# Designing a minibinder for a KfrA domain protein

The target is a KfrA N-terminal DNA-binding domain-containing protein from Burkholderiaceae.

Target sequence: MVKKEAKPPIAYSLEAQALQNIRNKLSGLLALLEVCEKDASAARRVWKAMKDDAEAVLVPMSQRQFLLWTDRTVLTAVGLESAPFYKVGNGTLNRYPELHEQVAIVTKDVRGLLQSANELAELSENQLARALRRERQRVKTLEEEVIRLRRKLRDSEDGVGALESEIRDLCRQHGLFRKPTLVKA

Starting binder: SREAMREELRRLIALAEELLESVMSSAARHRRRSGGGDADLEAEARAIMDRIEARLRGTAMFLQVVSQ

The predicted pose of the binder on its target:
Amino acid sequence: MVKKEAKPPIAYSLEAQALQNIRNKLSGLLALLEVCEKDASAARRVWKAMKDDAEAVLVPMSQRQFLLWTDRTVLTAVGLESAPFYKVGNGTLNRYPELHEQVAIVTKDVRGLLQSANELAELSENQLARALRRERQRVKTLEEEVIRLRRKLRDSEDGVGALESEIRDLCRQHGLFRKPTLVKA
Amino acid sequence: SREAMREELRRLIALAEELLESVMSSAARHRRRSGGGDADLEAEARAIMDRIEARLRGTAMFLQVVSQ
Repeated sequence: MVKKEAKPPIAYSLEAQALQNIRNKLSGLLALLEVCEKDASAARRVWKAMKDDAEAVLVPMSQRQFLLWTDRTVLTAVGLESAPFYKVGNGTLNRYPELHEQVAIVTKDVRGLLQSANELAELSENQLARALRRERQRVKTLEEEVIRLRRKLRDSEDGVGALESEIRDLCRQHGLFRKPTLVKA
Repeated sequence: SREAMREELRRLIALAEELLESVMSSAARHRRRSGGGDADLEAEARAIMDRIEARLRGTAMFLQVVSQ
């Protein structure tokens, strides 16, 4: 065993393997999401398969299911290739906060998409029209959020400009000349 | 009609794509002008982009269902 300042070599290998496993699983799930959004029939078949076997994790729709997910059968069935998957410890995912957040988002998105594909396919024309009106409102709400975010971003930019000017004035006042530097409080 | 629904869904997809581009562009400009030091605003922009992408996927699925 070779010891170095930070970690032994086997610890780096195990950490790298754990990280790659999470990335492989997430990549497979994202690819599945893309296929299902373009093929409602595939999405419905996947949804029904999962309902037929509630104990098997064929497609993870929650973080907990993502940790337990090892069965690539659904990916193969929709024509996707993937590296082997392994179980993930809950503590392992917590070590990678960005991936942890992505897993939560993607599993929720998968659940919503598969449920929607099944539900929409069974709607009458009148029910579809109502669902379309709801879709319009959801996009409008996002537009309003984007407008508010853009205002916040502009206000932040304007505040930086004001501080840079103040710093430049203080530098002139003290006979100094240097590039303005802004540090957020 | 189904064709009217498809056309509306295509319009909503196009609008959502424009919103995504707008957020991406605004966030990139902010990082250049502010040095990228506002973690709260960066997190909010990321959350909004994620929601737009989820909406695009849902709207695309809707279009597929109406097209079959």

All structures and binding outcomes here are computer predictions, not measurements.

## Along the binder's two helices

The first variant makes the change L15Q in helix 1, where the binder's Leu15 rests against the target's Val139. The change is predicted to be neutral for binding. Gln15 still touches Val139 and adds a hydrogen bond to the target's Glu143, so this position seems to tolerate a polar tip. The starting binder remains the working design.

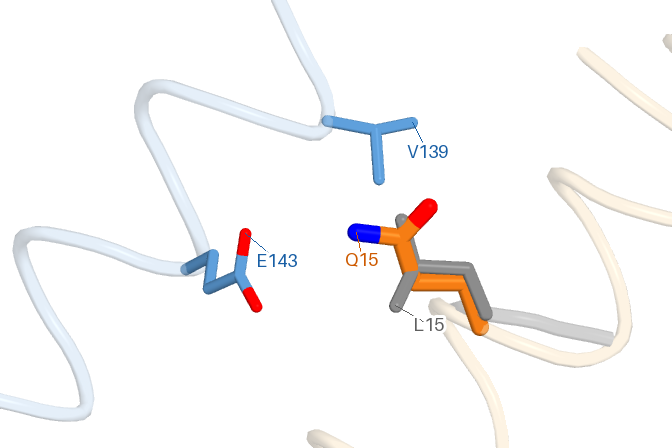
L15Q beside the target's Val139 and Glu143, with the old side chain in gray, the new one in orange and target residues in blue. Each close-up shows one of several predicted models, with close polar atoms joined by dashes; only those that persist from model to model count as bonds in the text.

In helix 2, A54H replaces an alanine that has no lasting contact with the target. Were the binder to take it on, the expected result would be no real change in binding. The histidine finds no steady partner either, which probably explains the outcome, and Ala54 stays.

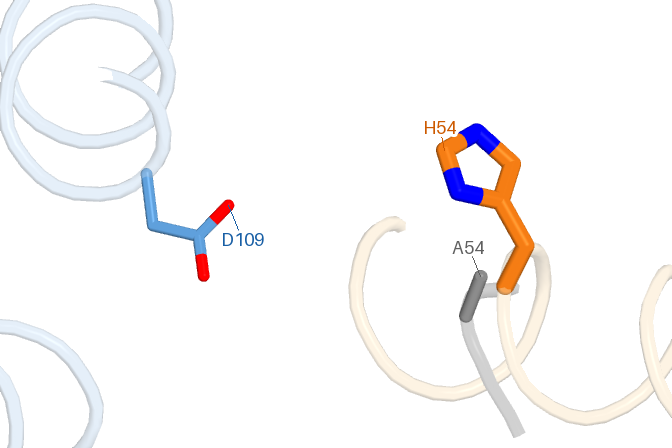
A54H, shown with the target's Asp109.

The next variant combines L9M, L15R and F62H. The binder's Leu9 touches the target's Leu132 and Leu15 touches Val139, while Phe62 sits among the target's Leu120, Leu128, Ala131 and Leu132. Introducing all three leaves predicted affinity about the same. Met9 keeps its contact, and Arg15 adds a salt bridge to the target's Glu143, but His62 gives up the hydrophobic patch and touches only Glu135. Gains and losses may cancel, though no change is tested alone. None is kept.

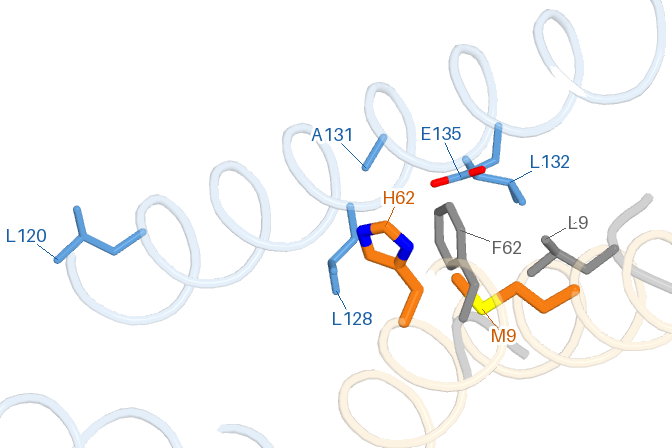
F62H and L9M, with the target's Leu120, Leu128, Ala131, Leu132 and Glu135.

## Near the target's Glu157 and Ile105

H30S shortens a binder histidine that lies against the target's Leu153 and Glu157 and hydrogen-bonds to Ser156. The change is predicted to hurt binding severely. Ser30 only grazes Leu153 and Glu157, the bond to Ser156 disappears, and the binder's Ser26 loses its hydrogen bond to the target's Arg150. Histidine offers both a flat packing surface and polar nitrogens, and serine is likely too short to do either job here. The working design keeps His30.

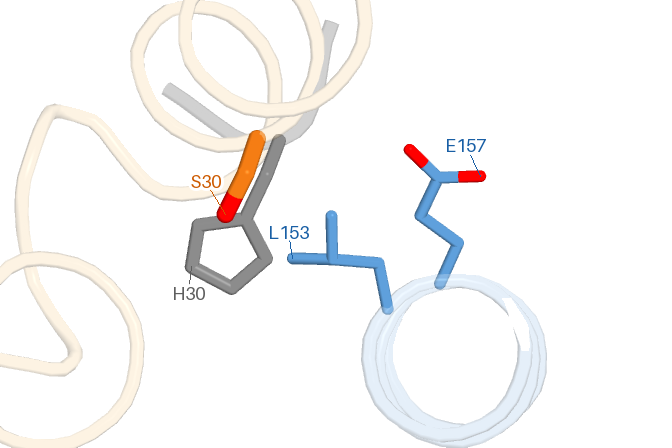
H30S with the target's Leu153 and Glu157, the earlier binder overlaid on the variant's pose.

D50H swaps out a helix 2 aspartate that has no stable partner on the target. With this change, the modelled result is an improvement in binding. His50 reaches the target's Ile105, and the binder's Ala45 now meets the target's Leu149. A largely uncharged ring plausibly suits isoleucine's hydrocarbon surface better than a short carboxylate does. This variant becomes the working design.

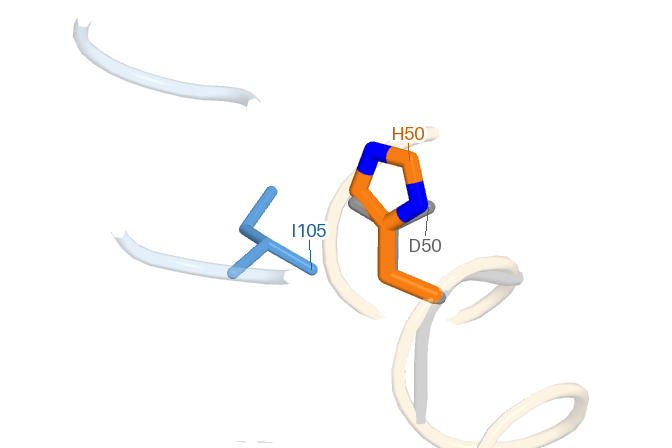
D50H and the target's Ile105.

## Helix middles and helix ends

A16Y puts a large ring midway along helix 1, where the binder's Ala16 makes no consistent target contact. Introducing it leaves computed affinity essentially unchanged. Tyr16 hydrogen-bonds to the target's Glu135 and lies against Val139 and Leu142, but the binder's Arg55 stops packing against Glu135 and Val139. The tyrosine may simply take over surface that was already covered, and it is not carried forward.

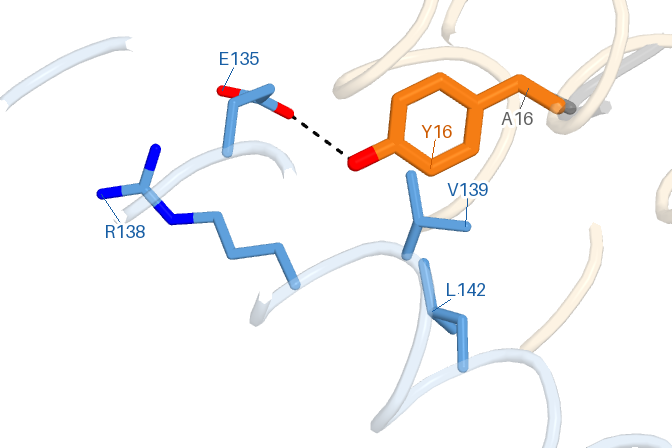
A16Y with the target's Glu135, Arg138, Val139 and Leu142.

R33T, A54G and Q64L come together. The binder's Arg33 leans on the target's Glu157, Ala54 brushes Asp109, and Gln64 lies against Lys38. The set is predicted to be neutral for binding. Thr33 and Leu64 keep the same partners, and Gly54 has no steady one, so there seems to be little to gain or lose. The working design stays as it is.

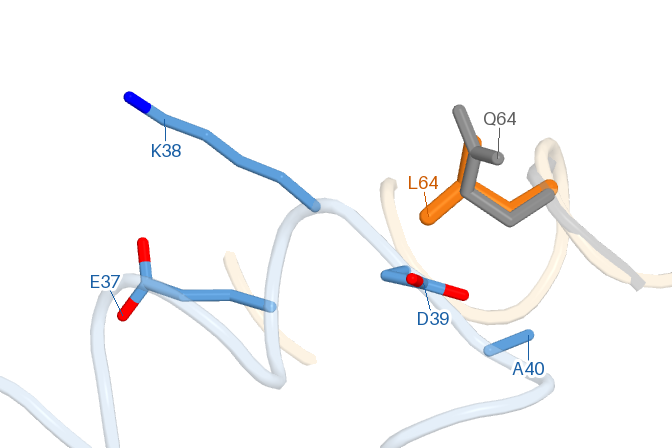
Q64L beside the target's Glu37, Lys38, Asp39 and Ala40.

## Where the binder's two ends meet the target

The next variant pairs M61L with Q64S. The binder's Met61 sits among the target's Ala40, Leu113 and Ala117, and Gln64 rests on Lys38. Adopting both is expected to improve binding. Leu61 keeps those hydrophobic neighbors, adds the target's Ser116, and forms a backbone-to-backbone hydrogen bond with Glu37. Ser64 bonds to the backbone of the target's Ala40, and the binder's Gln68 to the target's Ser41. Shorter side chains may let this end of the binder settle closer, though the credit cannot be divided. Both changes enter the working design.

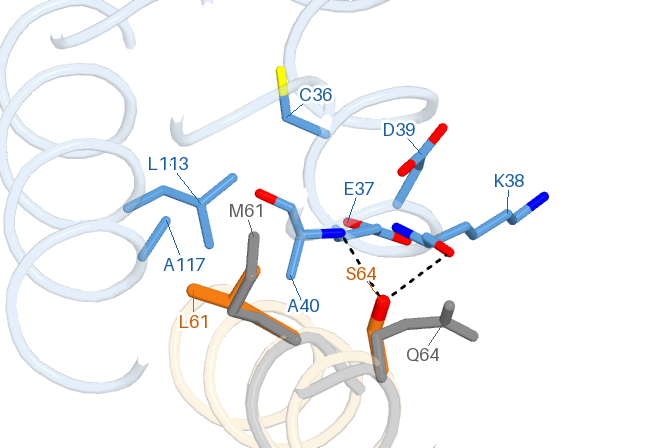
M61L and Q64S, with the target's Cys36 through Ala40, Leu113 and Ala117.

M5L, G58Y and A60K follow as a group. The binder's Met5 contacts the target's Leu128, Ala129 and Leu132. Gly58 only skims the target's Leu113 and Glu135, and Ala60 just reaches Glu37. Introducing the three increases predicted affinity. Leu5 retains methionine's partners, Tyr58 stretches across the target's Ser116, Leu120 and Glu135, and Lys60 forms a salt bridge with Glu37. Filling the space beside a glycine and pairing opposite charges are both plausible contributors, but neither is isolated. All three changes are carried forward.

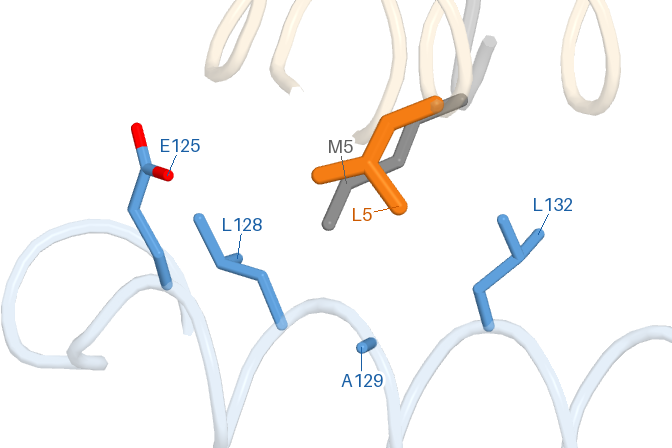
M5L with the target's Glu125, Leu128, Ala129 and Leu132.

## The turn between the helices

At the end of helix 1, S34T adds a methyl group to a serine in glancing contact with the target's Val160. The change is neutral for predicted binding. Thr34 sits against the target's Glu157 and Val160, but this small addition at the rim apparently counts for little. Ser34 stays.

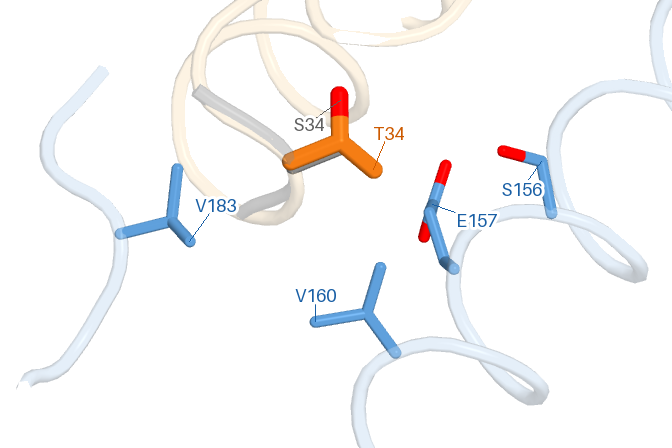
S34T with the target's Ser156, Glu157, Val160 and Val183.

In the binder's loop, D38T replaces an aspartate that hardly reaches the target's Ser156. Were the binder to take it on, modelled binding would stay about level. Thr38 has no lasting target contact, suggesting that this position lies outside the useful interface. The change is set aside.

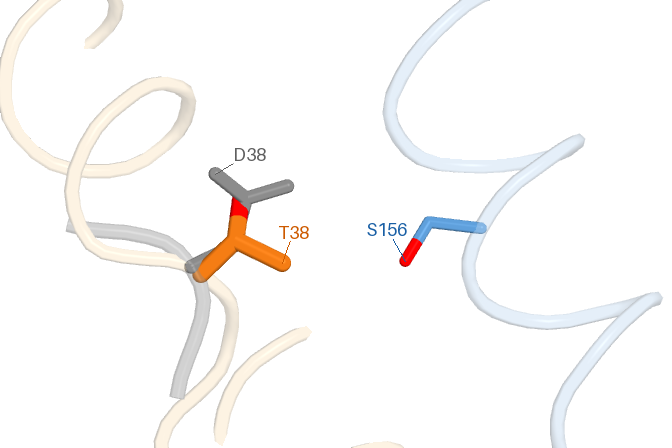
D38T and the target's Ser156.

## Charged and bulky side chains along the helices

E8D shortens a binder glutamate that touches the target's Leu132 and forms a salt bridge with Arg136. Introducing it leaves expected affinity much as it was. Asp8 preserves both interactions, so either acid appears long enough. The working design retains Glu8.

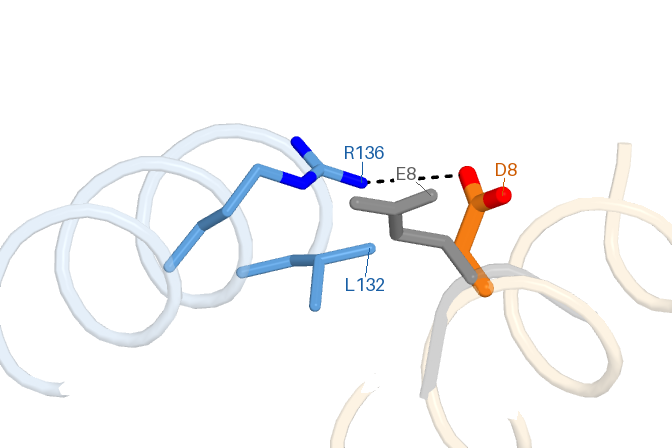
E8D with the target's Leu132 and Arg136.

The next variant combines H50D and Y58E. The binder's His50 rests on the target's Ile105, and Tyr58 covers Ser116, Leu120 and Glu135. The pair is predicted to hurt binding. Asp50 scarcely meets Ile105, while Glu58 touches the target's Leu113 and hydrogen-bonds to Ser116 but loses Leu120 and Glu135. The earlier result for D50H alone suggests that reversing it accounts for at least part of the loss. An acid near the target's Glu135 may also be unfavorable. Both rings stay.

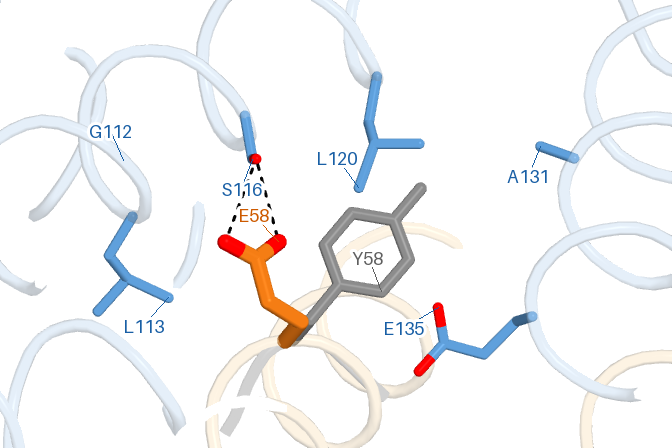
Y58E with the target's Leu113, Ser116, Leu120 and Glu135 among its neighbors.

R51V replaces a binder arginine that lies along the target's Leu142 and pairs with Glu145. With valine here, the computed result is no appreciable change in binding. The salt bridge goes, but Val51 still touches Leu142, and the binder's Leu19 regains contact with that leucine. The bridge may be dispensable, or the packing may compensate. Arg51 remains.

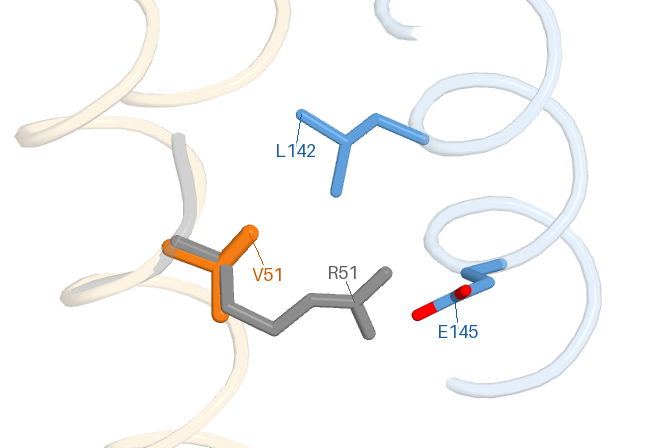
R51V with the target's Leu142 and Glu145.

L12F, R29S and A45E are made together. The binder's Leu12 contacts the target's Glu135, Arg136 and Val139. Arg29 forms a salt bridge with the target's Glu157, despite sitting near the like-charged Arg154, and Ala45 touches Leu149. Introducing the three decreases predicted affinity. Phe12 trades Val139 for the target's Leu132, Ser29 loses its salt bridge, and Glu45 places a charge against hydrophobic Leu149. Any of these could be responsible, and none is kept.

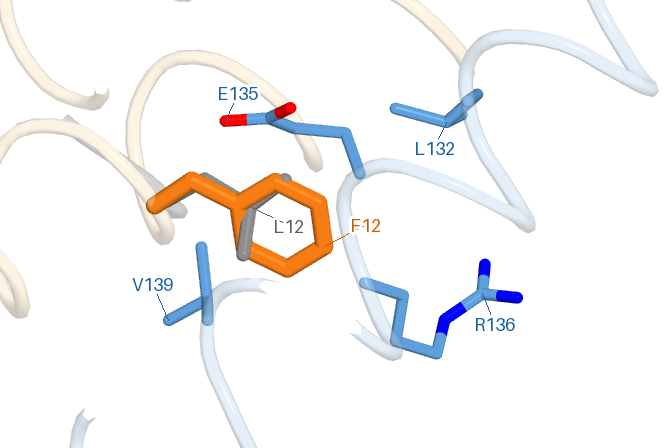
L12F with the target's Leu132, Glu135, Arg136 and Val139.

## The whole interface

The best design overall carries M5L, D50H, G58Y, A60K, M61L and Q64S. It is predicted to bind far better than the starting binder, and its modelled interface is a confident one.

Final binder: SREALREELRRLIALAEELLESVMSSAARHRRRSGGGDADLEAEARAIMHRIEARLRYTKLFLSVVSQ

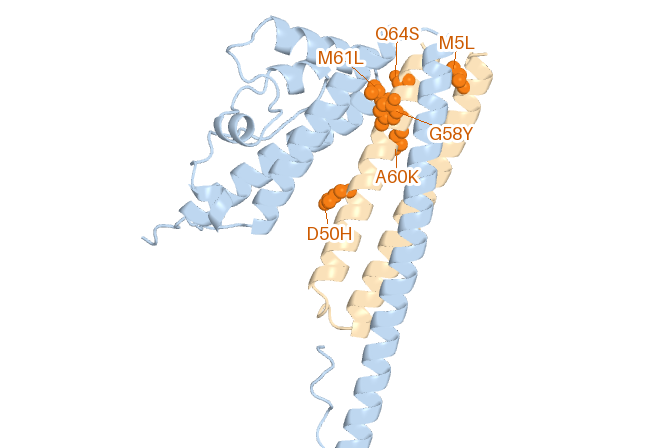
The final complex, with the target in pale blue, the binder in pale orange and side chains that differ from the start as orange spheres.

## What this target wants

The predictions favor a hydrophobic stripe along the target's long helix, from Leu128 to Leu153. The binder supplies it through Leu5, Leu9, Leu12, Leu19, Val23, Leu41, Ile48, Ile52 and Phe62, although most of these were never varied alone.

The clearest single-position preferences are histidine at binder position 30, which both packs and hydrogen-bonds, and histidine over aspartate at 50, facing the target's Ile105. Near the end of helix 2, the favored combination is aromatic Tyr58 and aliphatic Leu61 against the target's Leu120, positive Lys60 opposite Glu37, and small, polar Ser64 beside the backbone of Ala40. The evidence for these four comes from grouped changes.

The predictions argue against shrinking the binder's His30 to serine, putting acids at both 50 and 58, or combining L12F, R29S and A45E. Binder positions 8, 15, 16, 34, 38, 51 and 54 tolerate the substitutions tried, and extra contacts there bring no clear predicted gain.